# Reading an Interface: A Minibinder for Ribosomal Protein uS11

Our target is the bacterial small ribosomal subunit protein uS11: MAQARKKKTIRLDRARVHVHSTFNNTIITVTDLTGNAVGWQSGGTAGFTGSRKGTPYAAQLATQAVVRDLKEYGVRSVIVTVDGTGSGRQAVVQTLRSLGIQVEEVRNVTPVSHS

Our starting design is a 64-residue minibinder: NIYMERFLELVRRYGDYEAEGKLSEEQSEAIQKALKKIARERDEEKLKKMIKKLREEIEEAVNQ

Backbone model:
Amino acid sequence: MAQARKKKTIRLDRARVHVHSTFNNTIITVTDLTGNAVGWQSGGTAGFTGSRKGTPYAAQLATQAVVRDLKEYGVRSVIVTVDGTGSGRQAVVQTLRSLGIQVEEVRNVTPVSHS
Amino acid sequence: NIYMERFLELVRRYGDYEAEGKLSEEQSEAIQKALKKIARERDEEKLKKMIKKLREEIEEAVNQ
């Protein structure tokens, strides 16, 4: 028998927001708590090109799109993981808060070890 | 979820190559579209293939 197809409706209480920030782009990946991707936005998907994708403004617009998706899923709070040193890092967190998403924790996971 | 760890590493690799100037704007746009598509996919077998194929395409683009 065919497996029941998964409903497209996603209901999440909490989500993880993974930010990879360079001087050339801000890339935001949204996952549920089990690690399944549920959304993806970037300075590029916000309509910017070149190094403008890495500006705080591009990060702000990309995060607005993320918040729209989070609110449609019912998400009220997130855990943010930040990777990289680009200027968009703060804009993502600030925009999440300003649009009513509770930021429970911000983790900086920028790699520091060498072998 | 092991595929999420691989996906996030691919995103990191892409972003770093882009910052290093190793990708054209056209290549970056194509890669971002592919990453967004992968983020919507739920089928494990398709995810594995899509991630592998995109990783190979990124490495090929960087090595031009």
């Amino acid at each position: 028998m065919a497996q029941a197809r998964k409903k497209k409706t996603i209901r999440l209480d909490r989500a993880r927001v993974h930010v990879h920030s360079t001087f050339n782009n801000t890339i935001i990946t949204v996952t549920d708590l089990t690690g399944n991707a549920v959304g993806w936005q970037s300075g590029g998907t916000a309509g910017f090109t070149g190094s403008r994708k890495g500006t705080p403004y591009a990060a702000q617009l990309a995060t607005q799109a993320v918040v729209r998706d989070l609110k449609e899923y019912g998400v009220r709070s997130v855990i943010v993981t930040v990777d990289g040193t680009g200027s968009g890092r703060q804009a993502v967190v600030q925009t999440l808060r300003s649009l009513g998403i509770q930021v429970e924790e911000v983790r900086n996971v920028t790699p520091v070890s060498h072998s | 979820n092991i595929y999420m760890e691989r996906f996030l590493e691919l995103v990191r690799r892409y972003g770093d190559y882009e910052a290093e100037g190793k990708l054209s704007e056209e290549q970056s746009e194509a890669i971002q579209k592919a990453l967004k598509k992968i983020a919507r996919e739920r089928d494990e077998e398709k995810l594995k293939k899509m991630i592998k194929k995109l990783r190979e395409e990124i490495e090929e683009a960087v090595n031009q």

The site centres on the target's strands, which present H18, H20, N25, I27, T29, W40 and S42, with the G35–A37 loop and helical K53 nearby. The binder lays its first two helices across this surface.

Every structure and binding change here comes from computation, with nothing measured at the bench. Each round alters the parent, meaning the best design so far.

## 1. Q32M

How would you rate Q32M, in the binder's second helix? Very harmful, the prediction says. Glutamine hydrogen-bonds to target N25 and S42 while resting against W40. With methionine, the binder cannot be placed reliably, perhaps because those polar partners go unsatisfied. The parent stays.

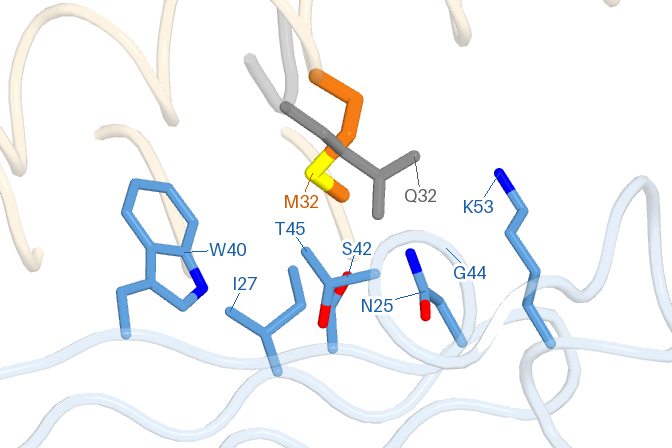
Q32M, with the old side chain gray, the new one orange, and target residues including N25, W40 and S42 blue. Here and below, any dashes link polar atoms that lie close in one sampled model; the description keeps to bonds found in a majority of the models.

## 2. M4A and Q32E

Can M4A with Q32E be regarded as beneficial for engaging the target? Yes, the pair is predicted to help, and both carry forward. In the first helix, alanine keeps only target G35 among methionine's neighbours, while binder F7 gains contact with target A37. Glutamate preserves glutamine's partners. This round alone cannot divide the credit.

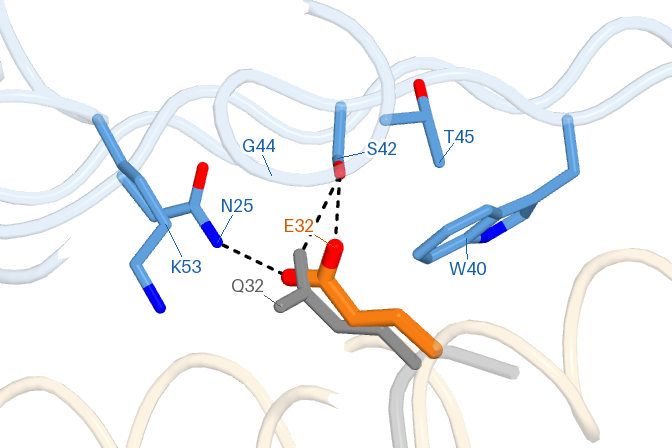
Q32E beside target N25, W40 and S42.

## 3. E32L

What does E32L do to the strength of the complex? It weakens it sharply in the model, leaving no trustworthy bound arrangement. Like methionine, leucine cannot replace the hydrogen bonds to target N25 and S42, suggesting that hydrophobic contact with W40 is not enough. We keep glutamate.

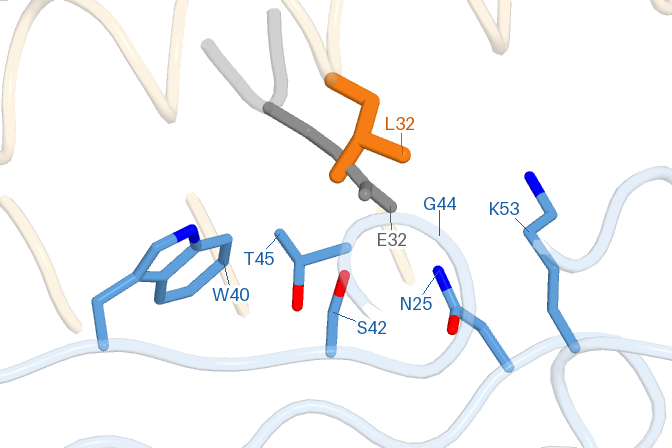
E32L near target N25, W40 and S42.

## 4. V11S

Does V11S leave the target bound more firmly than the parent does? Yes, more firmly by prediction, and serine is adopted. Valine, in the first helix, lies against target I27 and W40; serine instead hydrogen-bonds to W40, whose ring NH can donate to a hydroxyl. Binder Y14 also settles against W40, and binder R40 gains salt bridges to target D69 and E72, so the benefit may be distributed.

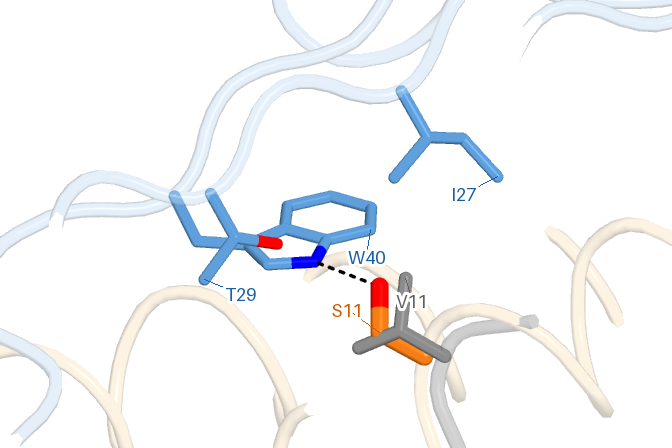
V11S among target I27, T29 and W40.

## 5. S28E

How should we judge S28E, in the second helix? Its predicted effect is neutral. Serine only grazes target K53, whereas glutamate forms a salt bridge with it, as binder E32 now does too. Binder E25, however, loses its hydrogen bond to the target's G50 backbone, possibly offsetting the gain. Serine stays.

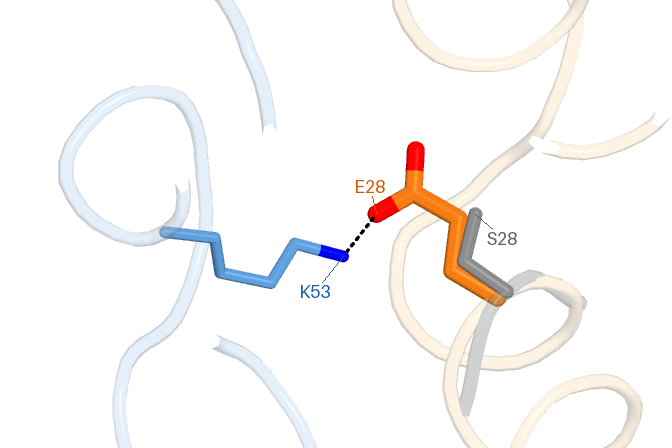
S28E next to target K53.

## 6. S11I and E32R

Do S11I and E32R together benefit binding? No, they are predicted to be severely detrimental, with no dependable placement, and both are dropped. Isoleucine cannot make serine's hydrogen bond to target W40, and arginine brings a long, positive side chain near target K53. Either could be responsible.

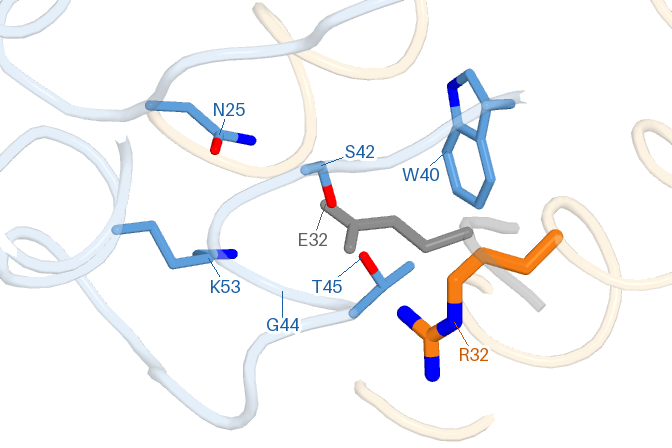
E32R with target N25, S42 and K53.

## 7. R42T

What does R42T do to the complex's strength? Nothing notable in the model, so arginine remains. From its binder loop, arginine contacts target I10 and V38 and hydrogen-bonds to the A37 backbone. Threonine meets target R5 instead, which suggests that the original contacts are replaceable.

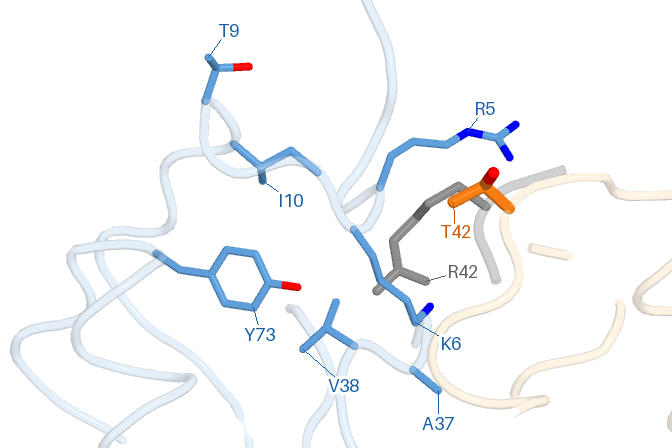
R42T near target R5, I10, A37 and V38.

## 8. K36F

Is the target held more firmly after K36F? No, about as firmly, we predict. This second-helix lysine merely brushes target W40, Q41 and T45, while phenylalanine sits against W40. Meanwhile, binder E32 loses its hydrogen bond to the target's T45 backbone, and binder R40 its bridge to target E72. These changes may cancel, and the parent stands.

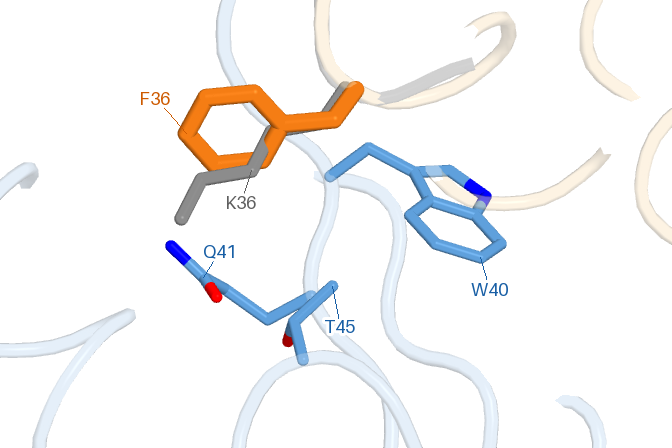
K36F alongside target W40, Q41 and T45.

## 9. A4Y and R42F

What is your verdict on A4Y with R42F? Harmful to predicted binding, so neither is kept. Tyrosine adds contact with target T31. Phenylalanine touches target R5, K7 and I10 but gives up the hydrogen bond to A37, and binder R40 ends up near the similarly positive target K7. Bulk, lost bonding or repulsion could each contribute.

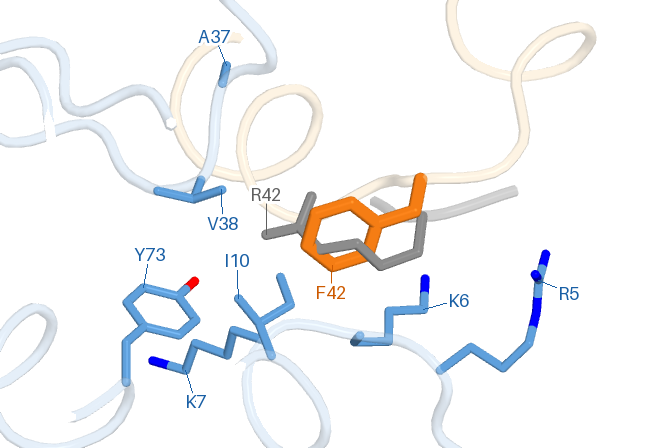
R42F among target R5, K7, I10 and A37.

## 10. G15F and E32S

Can G15F with E32S be counted as beneficial? No, the computed outcome is far worse, without a convincing bound position. The first-helix glycine lies just by target H20, T22 and I27, where a ring may not fit. Serine may be too short to reach glutamate's partners. We cannot separate these explanations, and we keep the parent.

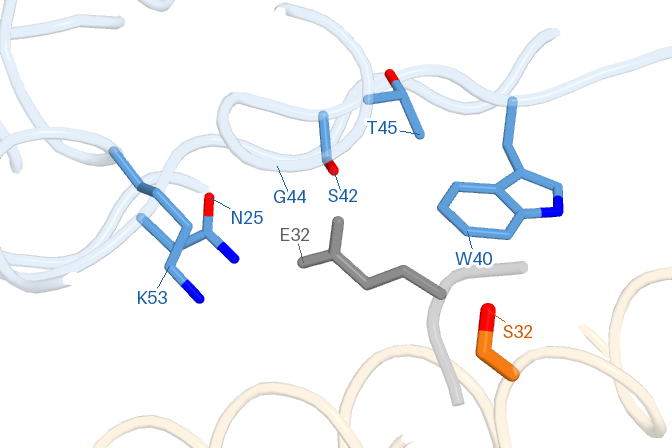
E32S facing target N25, W40 and S42.

## 11. E32Q

What happens to the complex's strength with E32Q? Nothing notable is predicted, and glutamate stays. Glutamine retains the hydrogen bonds to target N25 and S42 and the contact with W40, so the negative charge seems dispensable. This reversal also points to M4A as the likelier source of round 2's gain, although the parent has since changed.

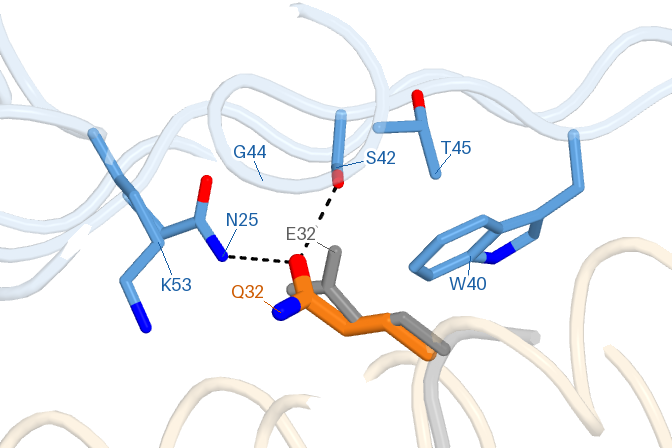
E32Q beside target N25, W40 and S42.

## 12. A4I and A19G

Would A4I with A19G hold the target more firmly? No, less firmly in the model, and both alanines remain. Isoleucine reaches beyond target G35 to T31 and A37. Glycine trades alanine's contact with target T22 for a backbone hydrogen bond to N24, and may loosen the first helix. Again a larger residue 4 accompanies a loss, though it does not change alone.

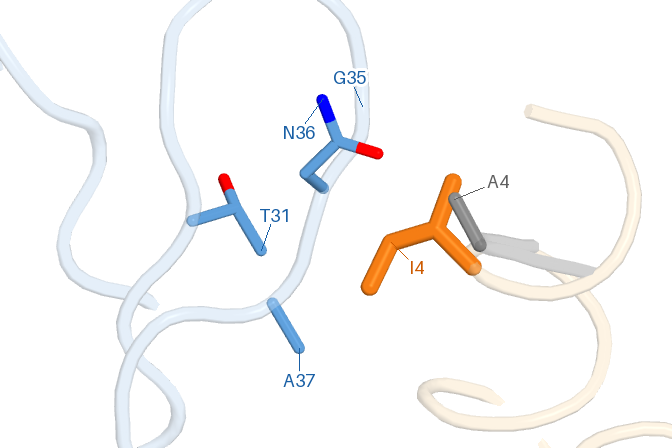
A4I against target T31, G35 and A37.

## 13. Y14S and K36D

How would you rate Y14S combined with K36D? Strongly harmful, by prediction, so both are discarded. The first-helix tyrosine covers target I27 and W40, while serine makes no lasting contact. Aspartate only skims W40, and binder E25 and E32 lose their hydrogen bonds to the target backbone. Losing the aromatic ring is a plausible cause, but the charge reversal may also matter.

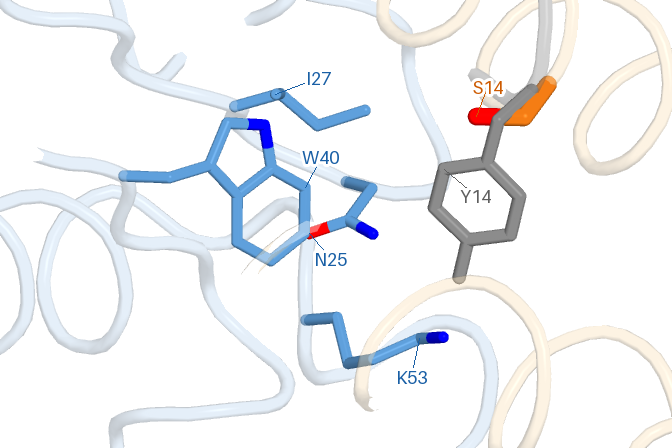
Y14S near target I27 and W40.

## 14. K36Y

Is K36Y beneficial for engaging the target? No, it is computed to be inconsequential, and lysine stays. Like phenylalanine, tyrosine leans on target W40 while binder E32 and R40 lose interactions; binder R42 also releases the target's A37 backbone. An extra ring here apparently brings no net benefit.

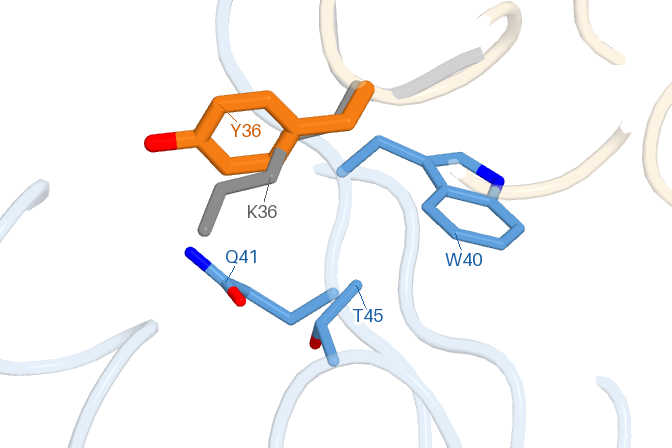
K36Y with target W40, Q41 and T45.

## 15. N1S and R13D

What do N1S and R13D do to the strength of the complex? They strengthen it in the prediction, and both enter the parent. At the binder's tip, serine hydrogen-bonds to target N36 just as asparagine does. Position 13, in the first helix, has no persistent target contact before or after. The contacts do not explain this gain.

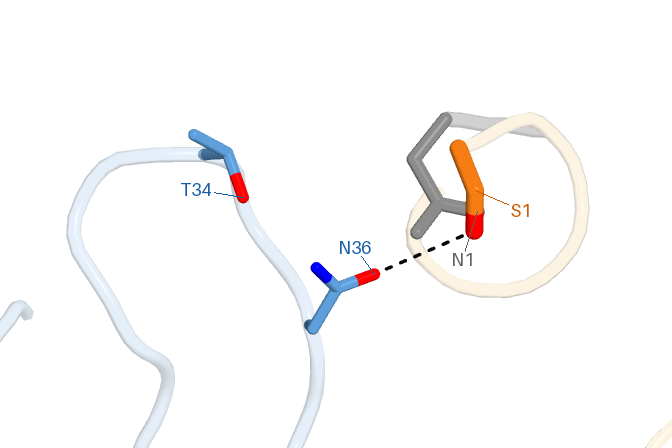
N1S beside target T34 and N36.

## 16. K36N

Does K36N give a firmer hold than the parent? No, the modelled hold is much the same. Asparagine replaces lysine's glancing contacts with a hydrogen bond to the backbone of target W40. The position seems tolerant but unrewarding, and we retain lysine.

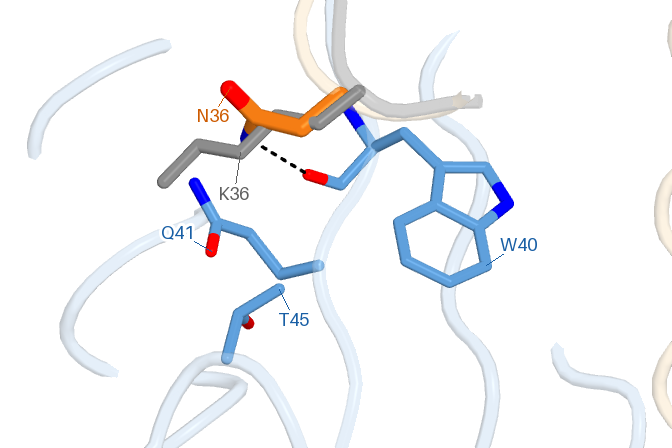
K36N near target W40, Q41 and T45.

## 17. E25S

How does E25S rate as a change to binding? Neutral, the model suggests. Glutamate, early in the second helix, touches target T49, hydrogen-bonds to the G50 backbone and pairs with K53. Serine sustains none of this. Perhaps those interactions barely repay the cost of displacing water. The parent is unchanged.

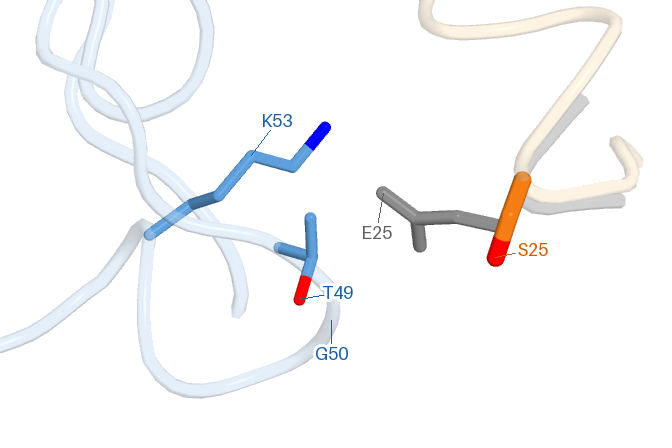
E25S by target T49, G50 and K53.

## 18. K22E and R42T

Should we regard K22E with R42T as beneficial? No, their predicted effect is negligible, and neither is adopted. Binder loop position 22 has no stable target partner with either charge. Threonine gives up arginine's contacts with target K8 and A37 and scarcely reaches K7, again suggesting that this arginine is optional.

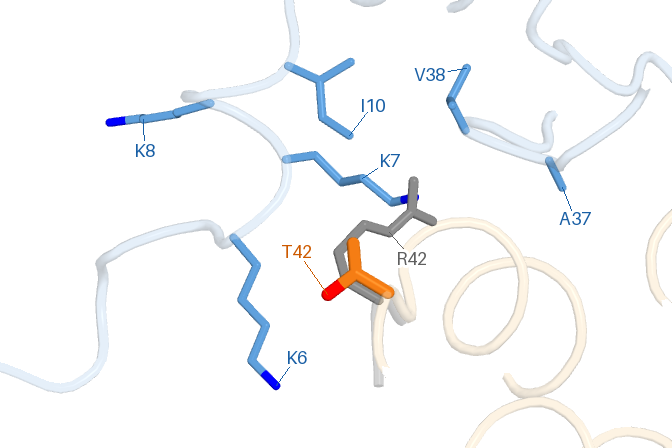
R42T among target K7, K8 and A37.

## What uS11 asks of a binder

The best design overall comes from round 15: SIYAERFLELSRDYGDYEAEGKLSEEQSEAIEKALKKIARERDEEKLKKMIKKLREEIEEAVNQ

It carries N1S, M4A, V11S, R13D and Q32E. Its interface is confidently modelled, and its predicted binding is far better than the starting design's.

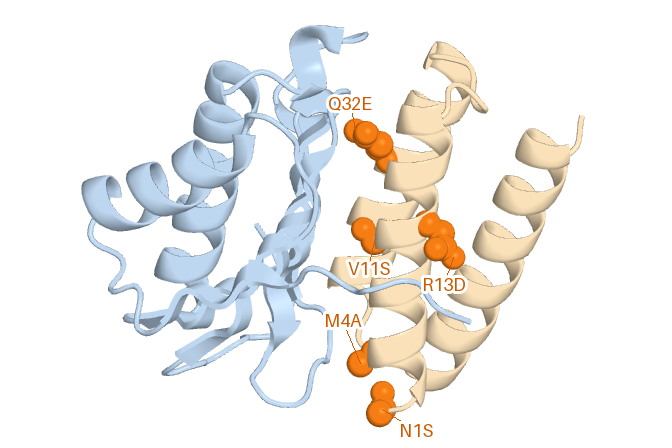
The whole final complex, with the target pale blue, the binder pale orange and side chains that differ from the start as orange spheres.

The predictions most clearly favor glutamate or glutamine at binder position 32, hydrogen-bonding to target N25 and S42. Around target W40, they favor a small polar serine over valine at position 11, set among the binder's aromatic F7 and Y14 and aliphatic L35 and A39. Beside the target's G35 loop, they lean toward a small residue at position 4, though that evidence comes from paired substitutions. Binder S1 and D13 are favored together, for unclear reasons.

The modelled interface also joins binder L8 to target H18 and T29, binder R12 to target H20 and D83, binder D16 to target H20, and binder E18 to target N25 and K53, although no round tests these positions. Single substitutions at binder positions 25, 28, 36 and 42 make little predicted difference, even when they add contacts.

Above all, the predictions argue against hydrophobic replacements at position 32. More tentatively, since each comes with another substitution, they also disfavor arginine or serine there, bulk at 4 or 15, glycine at 19, and removing the ring at 14.